Researcher: The target is an Actinomycetota protein containing an Activator of Hsp90 ATPase homologue 1/2-like C-terminal domain.

Target sequence: MARTDTASRVIAAPLARVYAALLDRDSLMAWLPPKGMTARFERFDPRPGGSYRLVLTYADASDAPGKATPEADVVEARYIDIVPDLRVVQAVDFVSDDPAFAGTMTMTWEVTADQCGTRVDIVAADVPGGISGEDHATGLASSLRNLAEHLER

Starting binder: SKPVEEMTSEEAAAFFFELAEIYKDDDPKAARSARRIAYRLAFLDEETLAAFLARYKDKIEVLREQARSGDREERREFLLELNRSFFPFF

Modeller: All structures and effects on binding here are computed predictions, not laboratory measurements.

Researcher: The first design makes F43W and N83R. In the binder, F43 on helix 2 rests against target loop residues K35 and G36, while N83 on helix 4 has no stable contact. What happens?

Modeller: The pair is computed to be neutral, so the start remains the incumbent. W43 meets the same two residues and R83 finds no lasting partner.

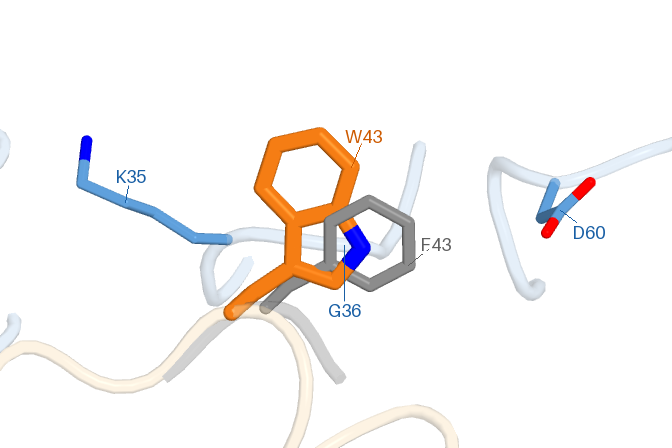
F43W beside target K35, G36 and D60, with the old side chain gray, the new one orange and target residues blue. These views use one predicted model apiece and draw its polar contacts as dashes; only those that persist from model to model count as bonds in the text.

Researcher: What about N83R with R36K? The binder's R36, on helix 2, hydrogen-bonds to target Y58, touches P70 and forms a salt bridge with D73.

Modeller: This is computed to be favorable and becomes the incumbent. K36 lies against target Y58 and E71, keeps the D73 bridge and hydrogen-bonds to the A72 backbone. R83 also pairs with D73, and binder R35 with E71, although bridges to target R145 disappear. Better charge pairing at this acidic patch may explain the gain, but the design cannot separate the two changes.

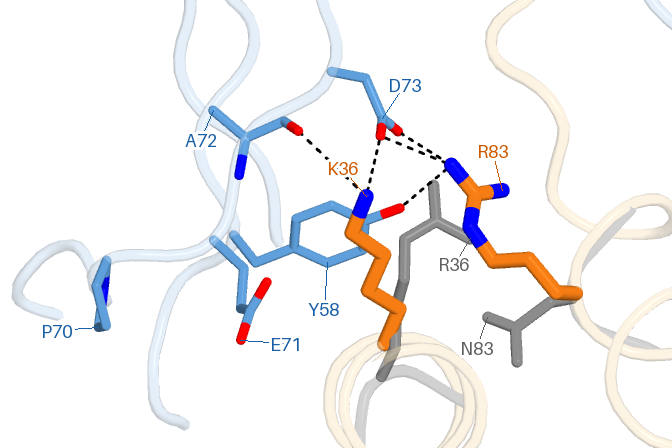
R36K and N83R with target Y58, P70, E71, A72 and D73.

Researcher: Next is R84L, on helix 4. The arginine pairs with target D98 and touches A100 and F101.

Modeller: The swap is computed to be neutral and is not kept. Leucine sits against target F101, G130 and I131, so nonpolar contact perhaps offsets the lost salt bridge.

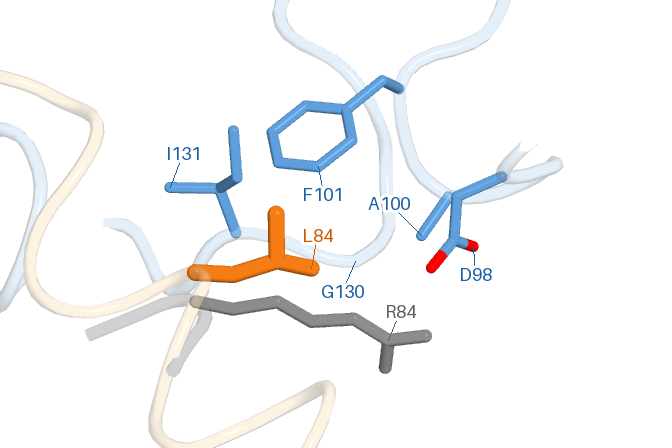
R84L with target D98, A100, F101, G130 and I131.

Researcher: And R35L, replacing the helix 2 arginine that pairs with target E71?

Modeller: Again the computed effect is neutral, and R35 stays. Leucine settles against target A68 and P70, apparently a fair exchange for the charge pair.

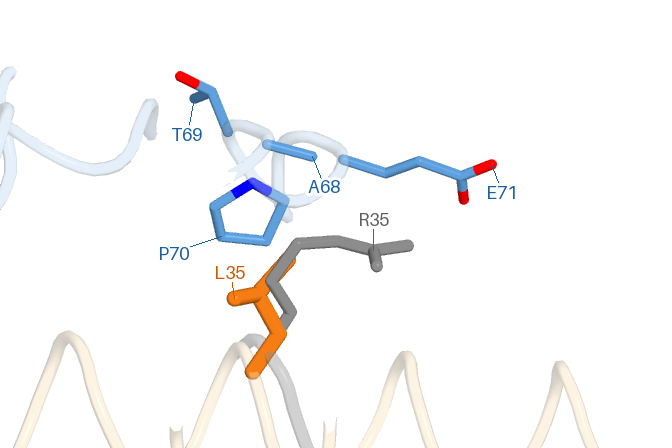
R35L with target A68, T69, P70 and E71.

Researcher: Suppose we combine K36H, F43M and R83H. Binder K36 and R83 both bridge to target D73, and F43 covers target K35, G36, A59 and A61.

Modeller: That is computed to be strongly unfavorable, and the incumbent stands. The binder has no reliable placement, so there are no new contacts to read. Histidine is shorter and mostly uncharged, which could cost both bridges, but F43M may contribute too.

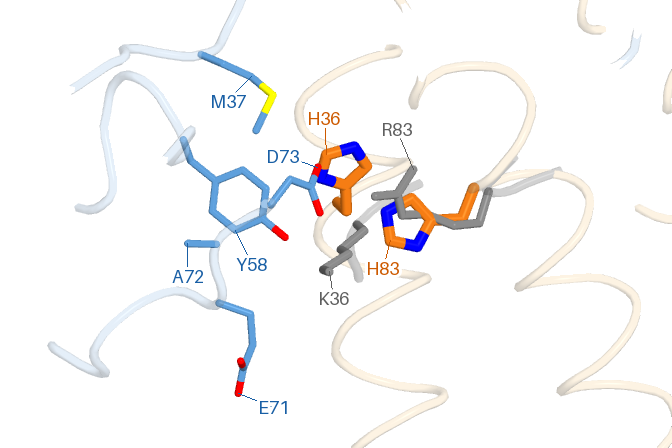
K36H and R83H with target M37, Y58, E71, A72 and D73.

Researcher: How do R32E, R55K and R84N fare? Binder R32, on helix 2, touches target E71. R55, on helix 3, hydrogen-bonds to S132 and bridges to E134 and D135. R84 pairs with D98.

Modeller: Together they are computed to be favorable, and all three carry forward. K55 retains both salt bridges, while N84 hydrogen-bonds to target D98 and touches F101. Binder L80 also reaches D98. E32 sits near the like-charged target E71, normally a drawback, so the contacts do not readily explain the gain or assign the credit.

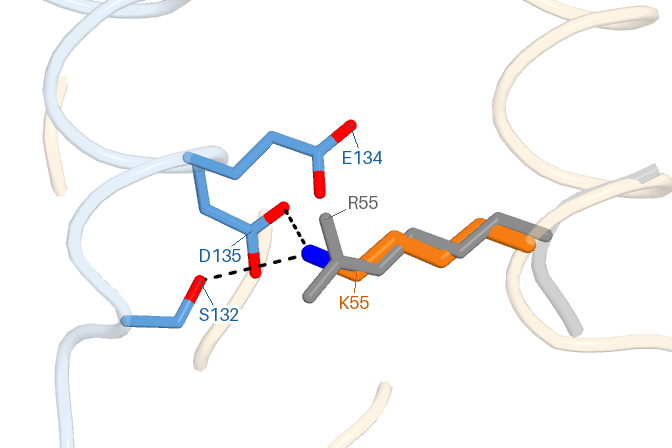
R55K with target S132, E134 and D135.

Researcher: Consider K36L, A42T and P88Q. Binder K36 holds target A72 and D73, A42 on helix 2 grazes A61, and P88 in the tail loop rests on I131, D135 and H136.

Modeller: The computed effect is strongly unfavorable, and none is kept. No dependable binding arrangement emerges. Leucine cannot make lysine's polar contacts, and glutamine lacks proline's rigidity; either might matter, as might the threonine.

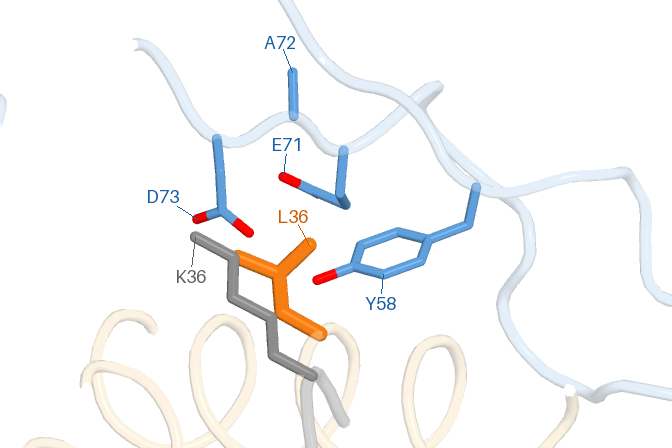
K36L with target Y58, E71, A72 and D73.

Researcher: What of Y39R, N84F and F89I? Binder Y39, on helix 2, lies across target Y58, D60, T69 and E71. N84 bonds to D98. In the tail, F89 contacts L32, P34 and L56, with its backbone bonded to S143.

Modeller: This set is also computed to be strongly unfavorable and is dropped. The model cannot place the binder with confidence. Removing two aromatic rings from the interface is a plausible cause, though N84F cannot be excluded.

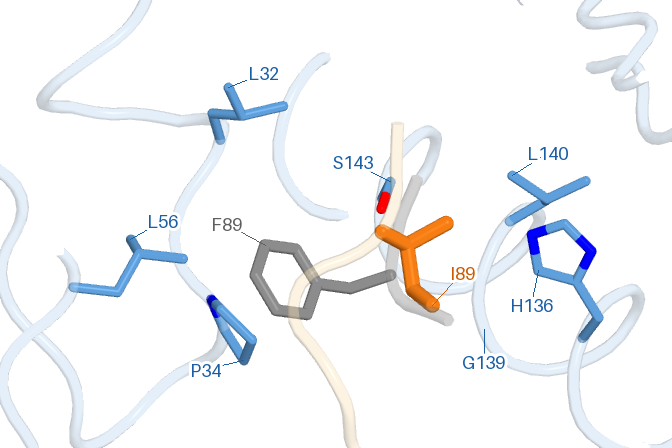
F89I with target L32, P34, L56, H136, G139, L140 and S143.

Researcher: Now L80K and F90L. Binder L80, on helix 4, touches target D98. The terminal F90 nestles among L32, L54, V75, V92 and M107, and its backbone bonds to H136.

Modeller: They are computed to be unfavorable, leaving the incumbent in place. K80 still touches target D98 but forms no salt bridge, and binder R83 loses its bridge to D73. L90 keeps the backbone bond, yet reaches only L32 and V75 in the pocket. Leucine probably underfills this hydrophobic site, though it is not changed alone.

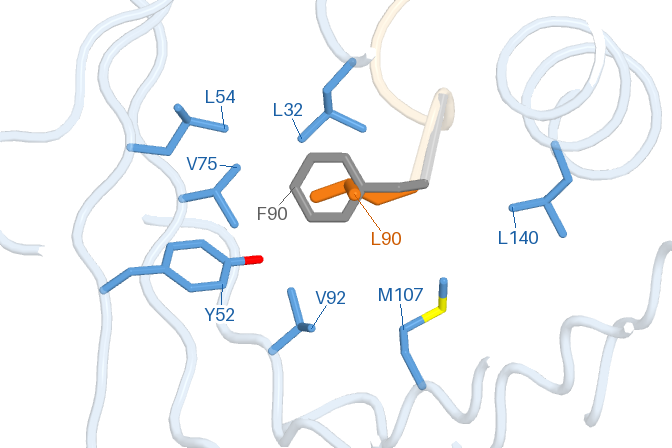
F90L with target L32, Y52, L54, V75, V92, M107 and L140.

Researcher: And F90L alongside R35H and F89M? Binder R35 bridges to target E71, while the two phenylalanines occupy neighboring nonpolar sites around target L32.

Modeller: A strongly unfavorable result is computed, so these are discarded. H35 trades the bridge for a hydrogen bond, M89 loses target L32, and L90 again misses the pocket's L54, V92 and M107. Both tail backbone bonds survive, suggesting they cannot make up for poorer side-chain packing, although R35H may share the blame.

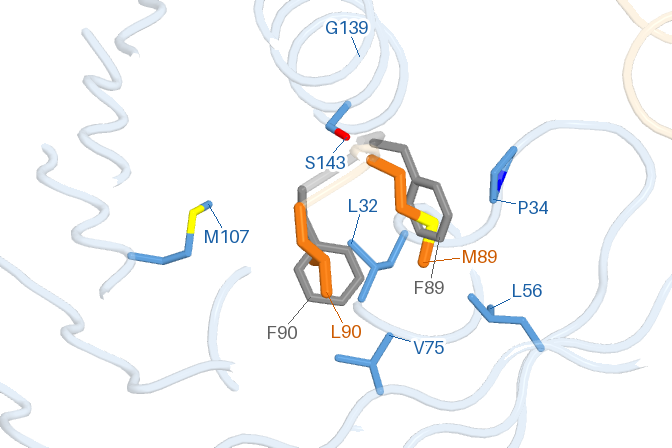
F90L and F89M with target L32, P34, L56, V75, M107, G139 and S143.

Researcher: Take F43S, F87E and P88Y. Binder F43 spans target K35, G36 and A59 through A61. F87, on helix 4, touches D73 and F101, and P88 meets I131, D135 and H136.

Modeller: The combination is computed to be strongly unfavorable and is set aside. The binder shifts on the target. S43 holds only target K35, E87 has no stable partner, and binder K36 loses its bond to A72. Y88 reaches target F94 and F101, but that seemingly cannot compensate for two lost rings and an acid introduced where F87 met D73.

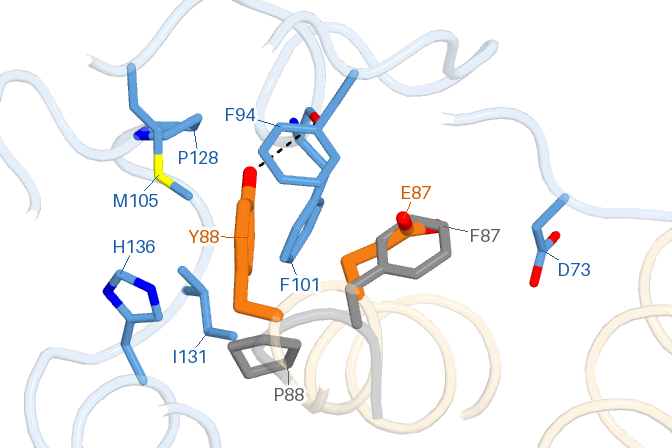
P88Y and F87E with target D73, F94, F101, M105, P128, I131 and H136.

Researcher: What about R35K and F43Y, replacing the arginine paired with target E71 and the ring lying across the target's G36 and A61 loops?

Modeller: These are computed to be unfavorable and are not adopted. Binder K35 leaves E71 for target P70 and the A68 backbone. Y43 keeps most of the packing and bonds to the D60 backbone. The lost bridge is an incomplete explanation, since R35L gives it up without a computed penalty.

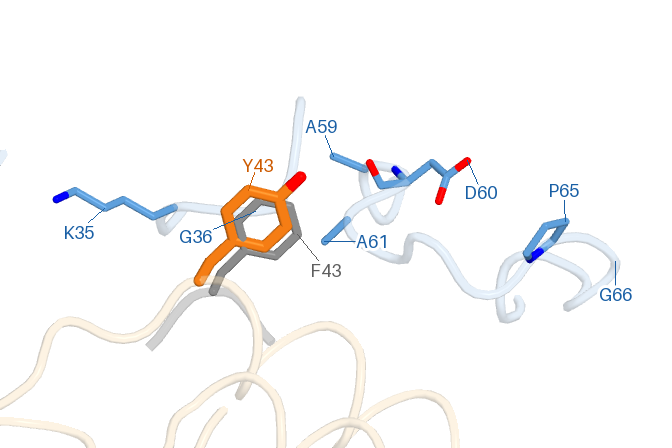
F43Y with target K35, G36, A59, D60, A61, P65 and G66.

Researcher: And F43W alone, where the phenylalanine touches target K35, G36, A59, D60 and A61?

Modeller: Here tryptophan is computed to be favorable, giving a new incumbent. It keeps all those contacts, extends to target G66 and hydrogen-bonds to the A59 backbone. Its broad ring and NH donor appear to suit these loops. In the first design it reaches only K35 and G36, so the benefit probably depends on how the rest of the binder positions it.

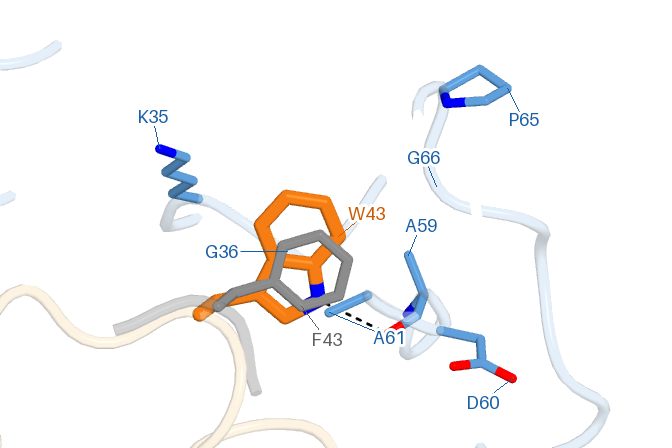
F43W with target K35, G36, A59, D60, A61, P65 and G66.

Researcher: Then E32W, W43H and F89V? Binder E32 is near target E71, W43 spans those loops, and F89 touches P34, L56 and G139.

Modeller: The computed outcome is strongly unfavorable, so the incumbent holds. No trustworthy complex is predicted. Shrinking two large contacting side chains may be responsible, but the effect of E32W cannot be separated.

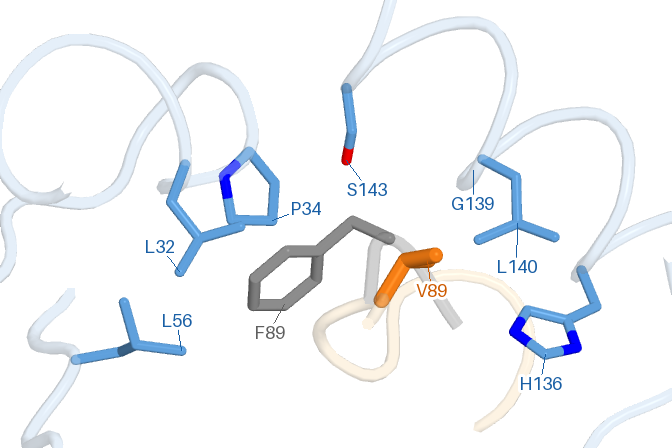
F89V with target L32, P34, L56, H136, G139, L140 and S143.

Researcher: What does K36R do by itself? The binder's lysine touches target Y58 and E71, bonds to the A72 backbone and bridges to D73.

Modeller: Restoring arginine is computed to be strongly unfavorable, and lysine stays. R36 makes the same contacts, but binder Y39 loses target E71, and W43 loses G66 and its A59 bond. The bulkier arginine may nudge helix 2 out of place, consistent with the earlier gain when lysine comes in.

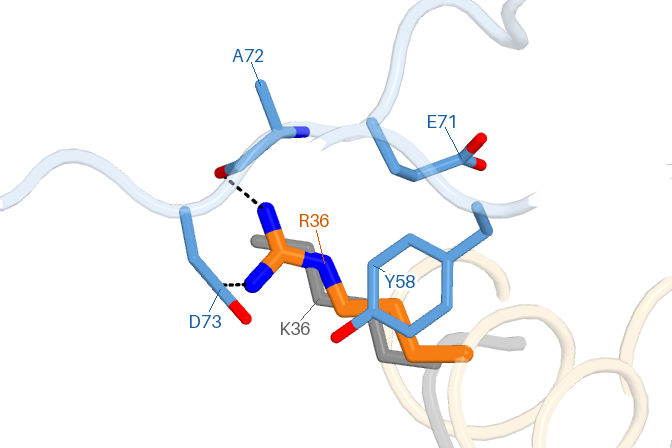
K36R with target Y58, E71, A72 and D73.

Researcher: Which design is best overall?

Modeller: The one carrying R32E, R36K, F43W, R55K, N83R and R84N. It is computed to be far more favorable than the start, with a confidently predicted interface.

Final binder: SKPVEEMTSEEAAAFFFELAEIYKDDDPKAAESARKIAYRLAWLDEETLAAFLAKYKDKIEVLREQARSGDREERREFLLELRNSFFPFF

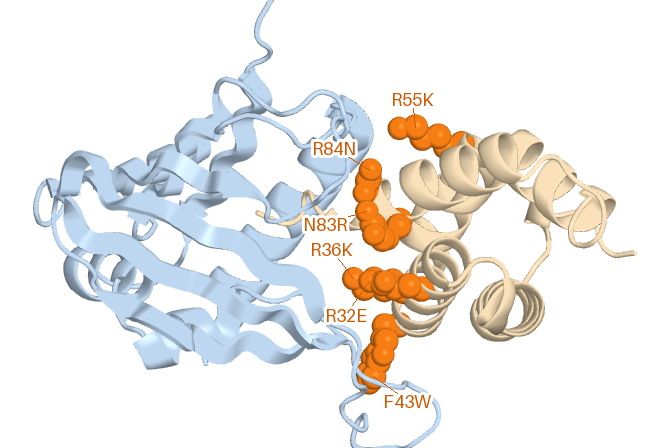
The whole final complex, with the target pale blue, the binder pale orange and side chains that differ from the start as orange spheres.

Researcher: So what does this target want from a binder?

Modeller: On helix 2, the predictions favor lysine at 36 against target A72 and D73, and tryptophan at 43 across the loops around G36 and A59. These two have the support of single changes. Binder Y39 and R40 lie between them against target Y58.

At the tail, the predictions favor keeping F87, P88, F89 and F90, with the last two rings in hydrophobic sites around target L56 and V75, though this evidence comes from combined changes. A positive side chain at binder 55 pairs with target E134 and D135. Binder positions 35 and 84 are more tolerant, each accepting leucine.

The things to avoid, by these predictions, are arginine at binder 36 and, less certainly, uncharged residues there, smaller side chains at 43, 89 or 90, and an acid at 87.